The binder covered a patch on the WYL domain-containing protein of Niabella soli where a helix leads into a loop rich in aromatic residues and then into a strand bearing charged side chains. The binder was a 123-residue nanobody (VHH), which met this surface with its framework and its three binding loops, CDR1 to CDR3.

Target sequence: MYNQFTKTHFGVSQNIDEKVYQIELEIDQVTGHYISLFFWHYDQRFELRKNKKFRMTFSCALNGELVGWVIQWMNNVRVVKPKALLTLVNKIHQECIDFNNHNPSLKHRTLFWKENAR

Starting nanobody: QVQLVESGGGLVQAGGSLRLSCAASGRGFSTKPMAWFRQAPGKEREFVAAVLPDGSTNYADSVKGRFTISRDNAKNTVFLQMNSLKPEDTAVYYCAARVVTEEDGYLVWENYWGQGTQVTVSS

Modelled complex:
Amino acid sequence: MYNQFTKTHFGVSQNIDEKVYQIELEIDQVTGHYISLFFWHYDQRFELRKNKKFRMTFSCALNGELVGWVIQWMNNVRVVKPKALLTLVNKIHQECIDFNNHNPSLKHRTLFWKENAR
Amino acid sequence: QVQLVESGGGLVQAGGSLRLSCAASGRGFSTKPMAWFRQAPGKEREFVAAVLPDGSTNYADSVKGRFTISRDNAKNTVFLQMNSLKPEDTAVYYCAARVVTEEDGYLVWENYWGQGTQVTVSS
């Protein structure tokens, strides 16, 4: 389990660009209490809103490992910002649906991250 | 309001050991997740180890087997035992606590930080 990331990297994967984004996630109450127990990012912040959902914020560059970290929480976490992250998450979800349905047009994709082969 | 004060840093030869301490003030120490982070010059602050209120621990891969985090709730203190030190462990080490506060009627979870203690490992 990954339990940390920084502004410029999540894990070891290559970033999609050189930007550091302001990430904002909406998280259901139960999942939010659990996630808030861990030190994921040094500038992480959680706020319990009046609708009983958590809002989590941090700064991070985008890559496949960050997307995977978001997606592991399934429909308990929603991307509020940035749109670039939301687009990546939605794209991955749709590709997974197509693959699981044995869609022959789905090509194997290179993940956003690469293992350090050296 | 919590205050964190680190101590125990210093200069040590590679292969040596150091024990860092972090004294916490304020209420509710036993309910707070506690951690150590470190920051080398020109690099971002990175996670080292955490100890949760239930005593469970986790570590960055780079320190597993060499570092041990522990807490003493009676003394409001968290420790980092660092063994088999390497030059790449050279950094300022920061104690962190997860603190819950109220802002504008909402509960907020944030990391609070100590001032840091320098650890230098020579080859």
């Amino acid at each position: 389990m990954y339990n940390q990331f920084t502004k410029t990297h999540f894990g070891v994967s290559q970033n999609i660009d050189e930007k550091v984004y302001q990430i904002e996630l909406e998280i259901d109450q139960v999942t939010g209490h659990y996630i808030s127990l861990f030190f994921w990012h040094y500038d992480q912040r959680f706020e319990l809103r009046k609708n009983k959902k958590f809002r989590m914020t941090f700064s991070c560059a985008l890559n496949g490992e960050l997307v995977g970290w978001v997606i592991q929480w399934m429909n308990n976490v929603r991307v509020v910002k940035p749109k670039a992250l939301l687009t990546l998450v939605n794209k991955i979800h749709q590709e997974c649906i197509d693959f699981n349905n044995h869609n022959p047009s789905l090509k194997h994709r290179t993940l956003f991250w690469k293992e350090n082969a050296r | 309001q919590v205050q964190l004060v680190e101590s125990g840093g210093g200069l040590v030869q590679a292969g040596g050991s150091l024990r860092l301490s972090c004294a916490a003030s304020g209420r509710g120490f036993s309910t707070k997740p506690m951690a150590w982070f470190r920051q080398a010059p020109g690099k971002e602050r990175e996670f080292v180890a955490a100890v949760l209120p239930d005593g469970s621990t986790n570590y960055a891969d780079s320190v597993k087997g060499r570092f041990t985090i522990s807490r003493d709730n009676a003394k409001n203190t968290v420790f980092l035992q660092m063994n088999s030190l390497k030059p790449e462990d050279t950094a300022v080490y920061y104690c962190a606590a997860r603190v819950v506060t109220e802002e504008d009627g909402y509960l907020v979870w944030e990391n609070y930080w100590g001032q840091g203690t320098q650890v230098t490992v020579s080859s």

All structures and effects described here were computed, and none was measured experimentally. Residues are numbered sequentially along each chain, not by an antibody scheme. Each mutant was made from, and compared with, the current lead, meaning the best nanobody up to that point.

## Mutant 1: R98L+W109K

In CDR3, Arg98 hydrogen-bonded to the backbone of target Ser36 and Phe38 and touched Phe39, while Trp109 lay against target Phe46, Leu48 and Phe54. Predicted binding was improved, and both mutations were carried forward. Leu98 nestled against target Leu37, Phe38 and Phe39. Lys109 kept a backbone hydrogen bond to target Phe46 and added a bond to Ser36. Matching a nonpolar side chain to the hydrophobic patch, or a polar one to the serine, could explain the gain.

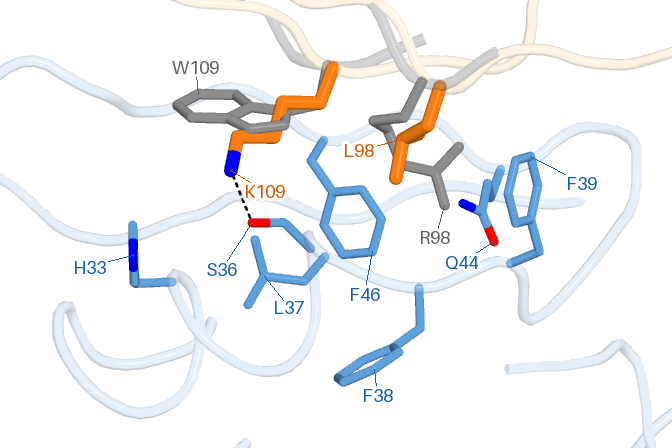
R98L and W109K are shown near target Ser36, Leu37, Phe38, Phe39 and Phe46, with old side chains gray, new ones orange and target residues blue. Each close-up shows one of several predicted models, with close polar atoms joined by dashes; the discussion ignores those that don't recur across predictions.

## Mutant 2: L52Q+L98V

Leu52 in CDR2 touched target Phe38, and Leu98 spanned target Leu37 to Phe39. Predicted binding was essentially unchanged, so the current lead stayed. The shorter Val98 reached only Phe39, but Gln52 hydrogen-bonded to the backbone of target Leu37, perhaps offsetting the lost packing.

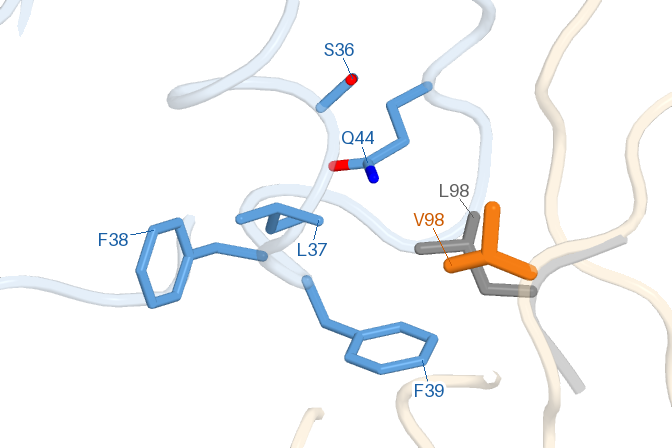
L98V is shown beside target Leu37, Phe38 and Phe39.

## Mutant 3: L107V+E110Q

In CDR3, Leu107 met target Leu48 through both packing and a backbone hydrogen bond, and Glu110 formed a salt bridge with target Arg45. The calculation favored this mutant, which became the current lead. Val107 kept only the backbone bond, and Gln110 hydrogen-bonded to the arginine. Binder Glu103 already paired with that arginine, so a second acid may have been dispensable, but the contacts did not explain the gain.

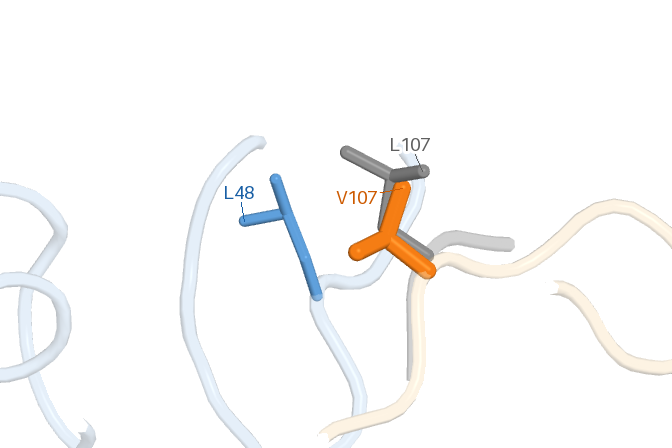
L107V is shown next to target Leu48.

## Mutant 4: L52Y+V107E

Leu52 rested on target Phe38, and Val107 bonded backbone to backbone with target Leu48. The pair was predicted to be helpful and joined the current lead. Tyr52 contacted both target Phe38 and Phe39 and hydrogen-bonded to the Phe39 backbone, while Glu107 restored packing against Leu48. A ring carrying a hydroxyl plausibly suited this aromatic loop with its accessible backbone, although either mutation could have contributed.

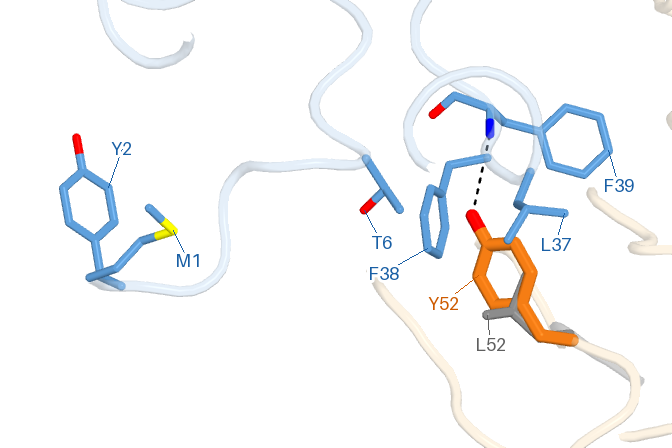
L52Y is shown with target Leu37, Phe38 and Phe39.

## Mutant 5: P33K+V108R

Pro33 in CDR1 touched target Phe39, and Val108 in CDR3 leaned on target Arg45. Predicted binding was sharply reduced, and the mutant was dropped. Lys33 reached target Leu37 and Phe39. Arg108 formed a salt bridge with target Glu47, but the bridge from binder Glu103 to target Arg45 disappeared, suggesting that the added charge disturbed an existing pairing.

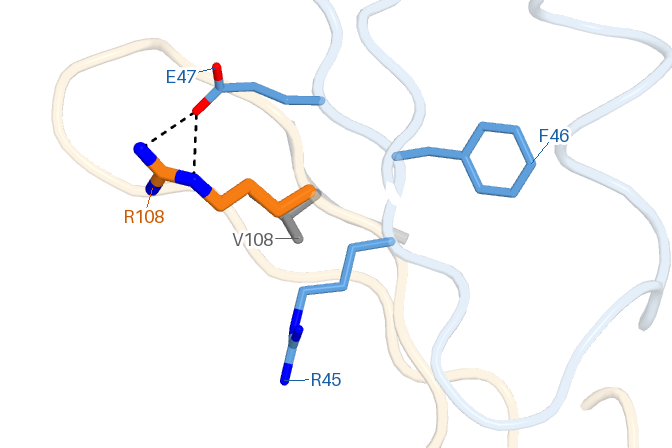
V108R is shown alongside target Arg45, Phe46 and Glu47.

## Mutant 6: Y52N+N111D

Tyr52 covered target Phe38 and Phe39. Asn111 in CDR3 touched target Phe39 and Gln44 and hydrogen-bonded to the backbone of His41 and Tyr42. The calculation strongly disfavored the pair, which was not kept. No reliable binding arrangement emerged. Possible causes were the missing ring at 52 and the inability of aspartate to donate side-chain hydrogen bonds as asparagine does.

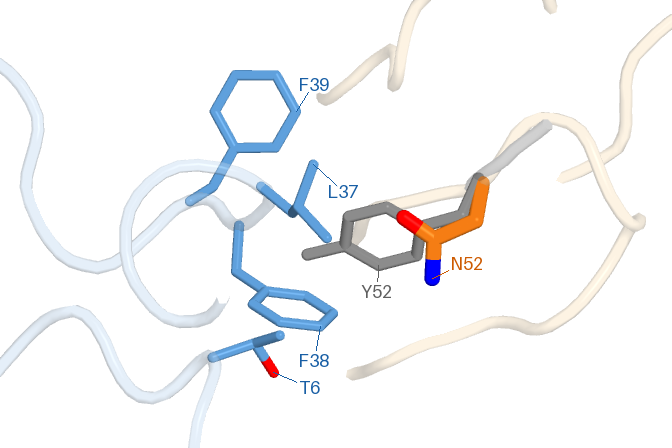
Y52N is superimposed on the earlier design's pose, near target Phe38 and Phe39.

## Mutant 7: Y52R+V108N

These mutations replaced Tyr52, on target Phe38 and Phe39, and Val108, on target Arg45. They were predicted to be very harmful and were discarded. The nanobody shifted, with Arg52 touching target Leu37 and Phe38 but not Phe39, and Asn108 finding no stable partner. Loosening two separate footholds may have allowed the movement.

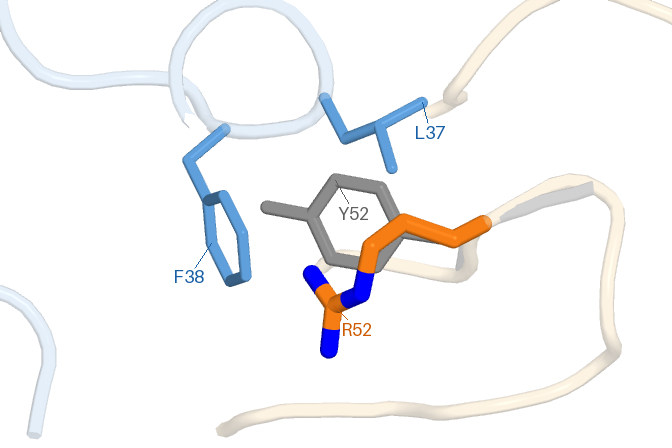
Y52R is shown near target Leu37 and Phe38, with the old binder overlaid on the new pose.

## Mutant 8: Y52E+K109W

Tyr52 engaged the target's aromatic loop, and Lys109 contacted target Ser36 and Phe46. Predicted binding was greatly reduced, leaving the current lead in place. The complex could not be modelled with confidence, though an acid would be expected to fit poorly against two phenylalanines.

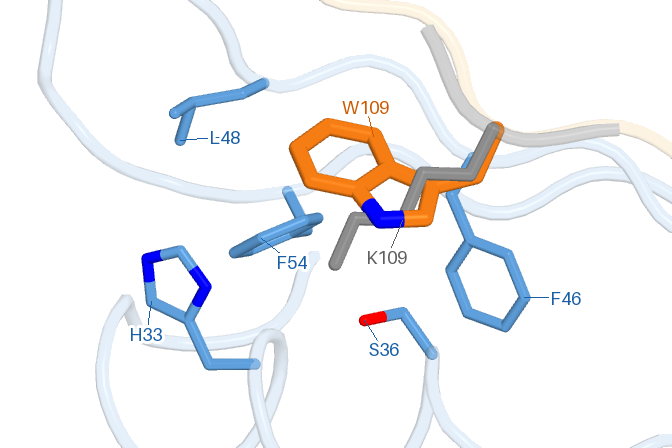
K109W is shown among target Ser36, Phe46, Leu48 and Phe54.

## Mutant 9: E107M+K109L

Glu107 and Lys109 made backbone bonds to target Leu48 and Phe46, respectively, and the lysine also bonded to target Ser36. Strongly disfavored by the calculation, this mutant was set aside. Its placement was too uncertain to assign contacts. Leucine cannot form a side-chain hydrogen bond to the serine, which may have contributed.

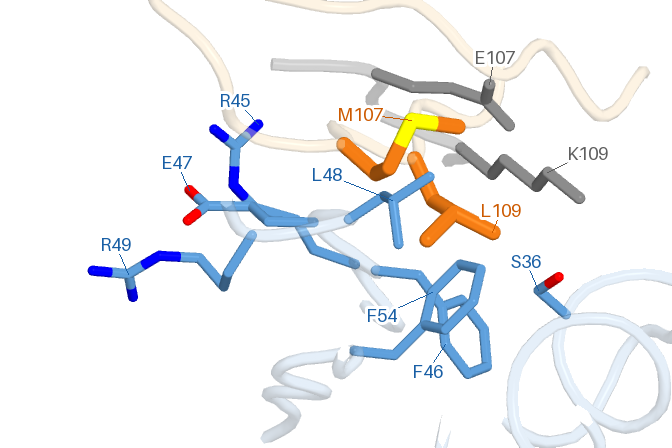
E107M and K109L are overlaid on the earlier design's pose, near target Ser36, Phe46 and Leu48.

## Mutant 10: P33A+E107I

Pro33 bordered target Phe39, and Glu107 lay along target Leu48. The mutations were predicted to be harmless but offered no clear gain and were not adopted. Ala33 and Ile107 preserved their predecessors' contacts. A small residue apparently sufficed at 33, and the backbone bond at 107 did not require a particular side chain.

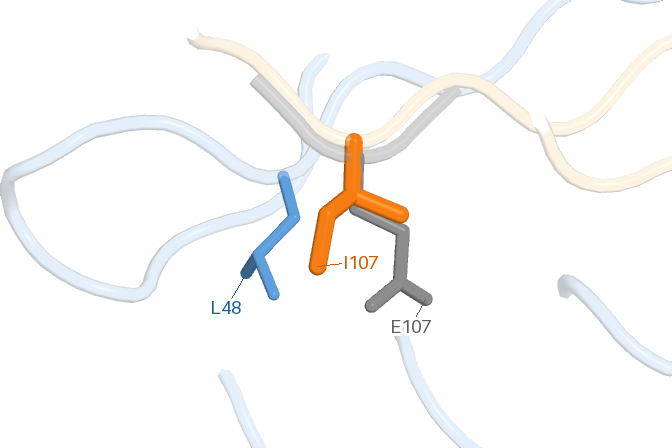
E107I is shown against target Leu48.

## Mutant 11: K109H+N111F

Lys109 hydrogen-bonded to target Ser36, and Asn111 to the backbone of target His41 and Tyr42. A large reduction in predicted binding ruled this mutant out. His109 reproduced the lysine's contacts, whereas Phe111 touched target Phe39, Tyr42 and Gln44 without the backbone bonds. Binder Tyr52 also lost its hydrogen bond. This pointed to position 111, although N111F was not tested alone.

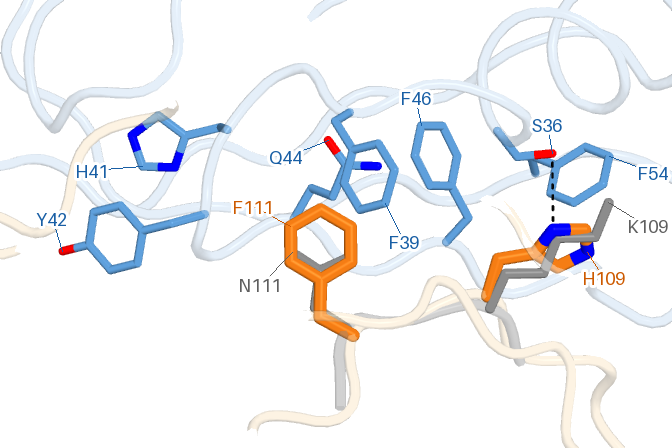
K109H and N111F are shown with target Ser36, Phe39, His41, Tyr42 and Phe46.

## Mutant 12: M34I+V108Y

Met34 in CDR1 only grazed target Phe39, while Val108 sat against target Arg45. The pair was predicted to be very harmful and was rejected. Ile34 remained peripheral, and Tyr108 extended across target Arg45 and Glu47. Binder Tyr52 lost its hydrogen bond and the framework lost some contact with target His41 and Tyr42, so the bulkier ring may have disturbed the wider fit.

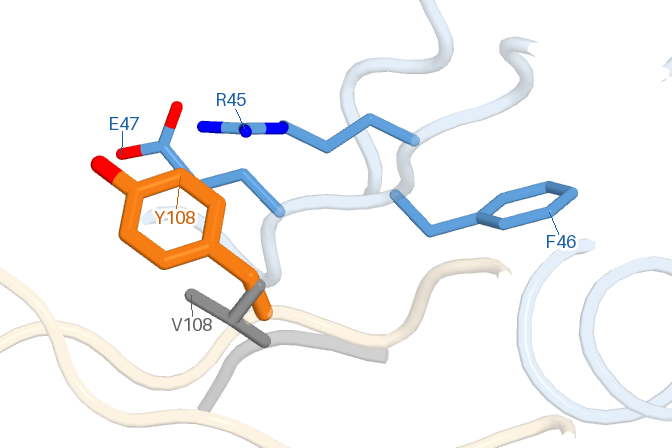
V108Y is shown beside target Arg45, Phe46 and Glu47.

## Mutant 13: P33Y+Q110K

Pro33 contacted target Phe39, and Gln110 hydrogen-bonded to target Arg45. The current lead was retained because the calculation heavily disfavored the mutant. Tyr33 reached target Phe38 and Phe39, but the nanobody moved, separating its Ala35 and Phe37 from several partners in the aromatic loop. Lys110 lay close to the positive arginine. Both crowding and charge repulsion were plausible causes.

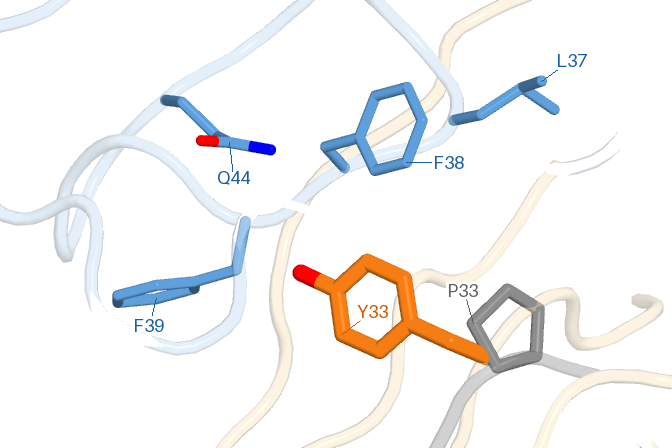
P33Y is shown near target Leu37, Phe38 and Phe39.

## Mutant 14: P33A+Y52L

Pro33 and Tyr52 both touched target Phe39, and the tyrosine also bonded to its backbone. Predicted binding was severely reduced, and neither mutation was kept. No dependable model of the complex resulted. Because P33A had been tolerated in mutant 10, removal of the tyrosine was the likelier cause.

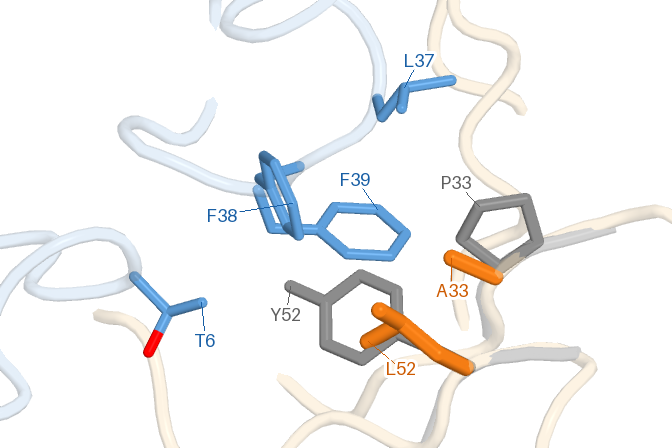
P33A and Y52L are placed on the earlier design's pose, beside target Phe38 and Phe39.

## Mutant 15: A35L+V108Y

Ala35 in CDR1 abutted target Phe39, and Val108 rested on target Arg45. The calculation strongly disfavored this combination, and it was abandoned. The nanobody could not be positioned reliably. Both mutations added bulk, so crowding at either site was possible.

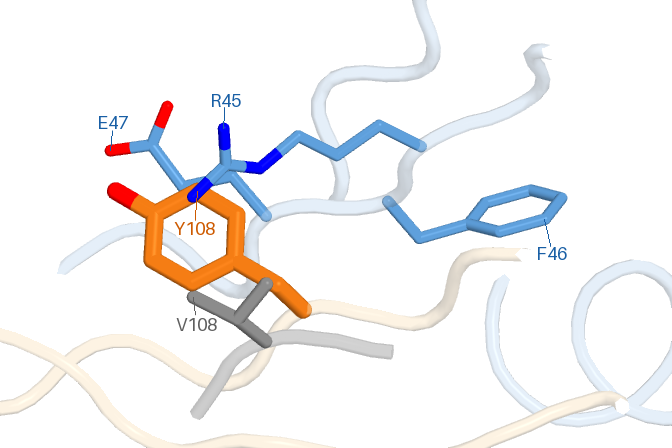
V108Y is shown with target Arg45, Phe46 and Glu47.

## Mutant 16: Y52L+L98R

Tyr52 and Leu98, which shared target Phe38 and Phe39, were returned to their starting identities. This was predicted to be harmful, and the current lead stood. Leu52 merely brushed target Leu37 and Phe38. Arg98 regained its bonds to the target backbone, but these apparently did not compensate for the lost packing and the tyrosine's hydrogen bond.

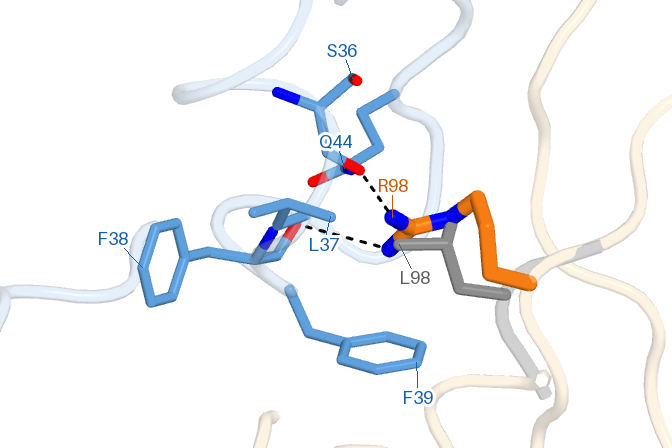
L98R is shown near target Ser36, Leu37, Phe38 and Phe39.

## Mutant 17: Y52L+V108L

Leucine replaced both Tyr52, on the target's aromatic loop, and Val108, on target Arg45. Predicted binding was greatly reduced, so the mutant was dropped. Leu52 touched only target Phe38, while Leu108 still met the arginine. The lost Phe39 contacts probably mattered, and the steeper decline than in mutant 16 hinted at an additional cost at 108.

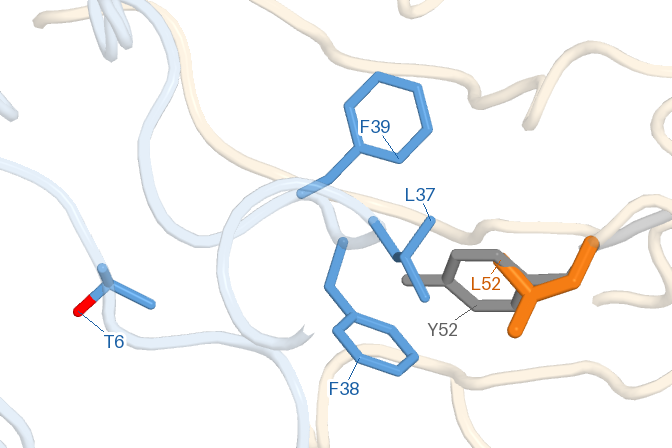
Y52L is shown next to target Leu37, Phe38 and Phe39.

## Mutant 18: E107I+K109W

Glu107 contacted target Leu48, and Lys109 lay against target Ser36 and Phe46. The pair was disfavored by the calculation and not retained. Ile107 kept the Leu48 contacts, while Trp109 gained packing with target Leu48 and Phe54 but lacked the Ser36 hydrogen bond. Since E107I had been tolerated in mutant 10, the tryptophan was probably responsible, through its bulk or the missing bond.

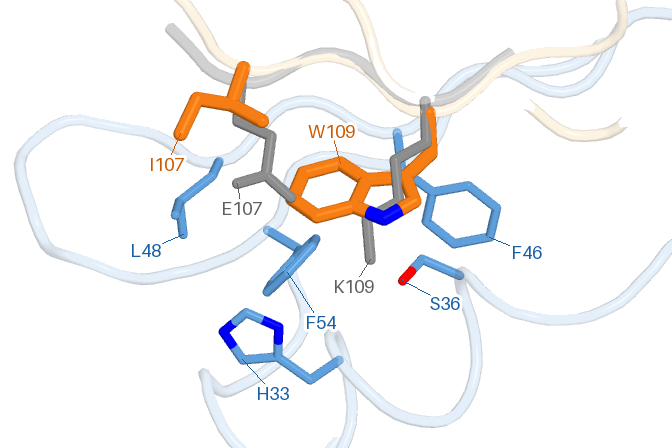
E107I and K109W are shown among target Ser36, Phe46, Leu48 and Phe54.

## Final design and target preferences

Mutant 4 was the best design overall. It carried L52Y+R98L+L107E+W109K+E110Q, and its predicted binding was greatly improved over the start, with a confidently modelled interface.

Final nanobody: QVQLVESGGGLVQAGGSLRLSCAASGRGFSTKPMAWFRQAPGKEREFVAAVYPDGSTNYADSVKGRFTISRDNAKNTVFLQMNSLKPEDTAVYYCAALVVTEEDGYEVKQNYWGQGTQVTVSS

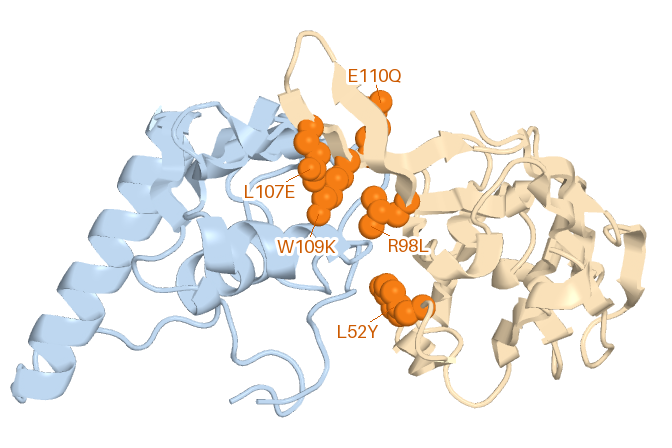
The whole final complex is shown with the target pale blue, the binder pale orange and the side chains that differ from the start as orange spheres.

Because mutations came in pairs, preferences at single positions remain inferences. The predictions favored a binder that surrounded target Phe39, with small residues at 33 and 35, a hydrogen-bonding aromatic such as tyrosine at 52 and a nonpolar leucine at 98. Binder Asn111 bonded to the backbone of the same target loop, while the framework aromatics Phe37, Phe47 and Trp113 together covered target Phe39, His41 and Tyr42.

Along the target strand, the predictions favored backbone pairing from binder positions 107 and 109. Position 107 accepted glutamate or isoleucine, whereas its neighbors fared best with a compact valine at 108, a lysine reaching target Ser36 at 109, and a neutral glutamine at 110 sharing target Arg45 with binder Glu103. The calculations argued against replacing Tyr52, Val108 or Asn111, enlarging 33 or 35, placing a large hydrophobic residue at 109, or bringing positive charge near target Arg45, even where the new side chain added contacts of its own.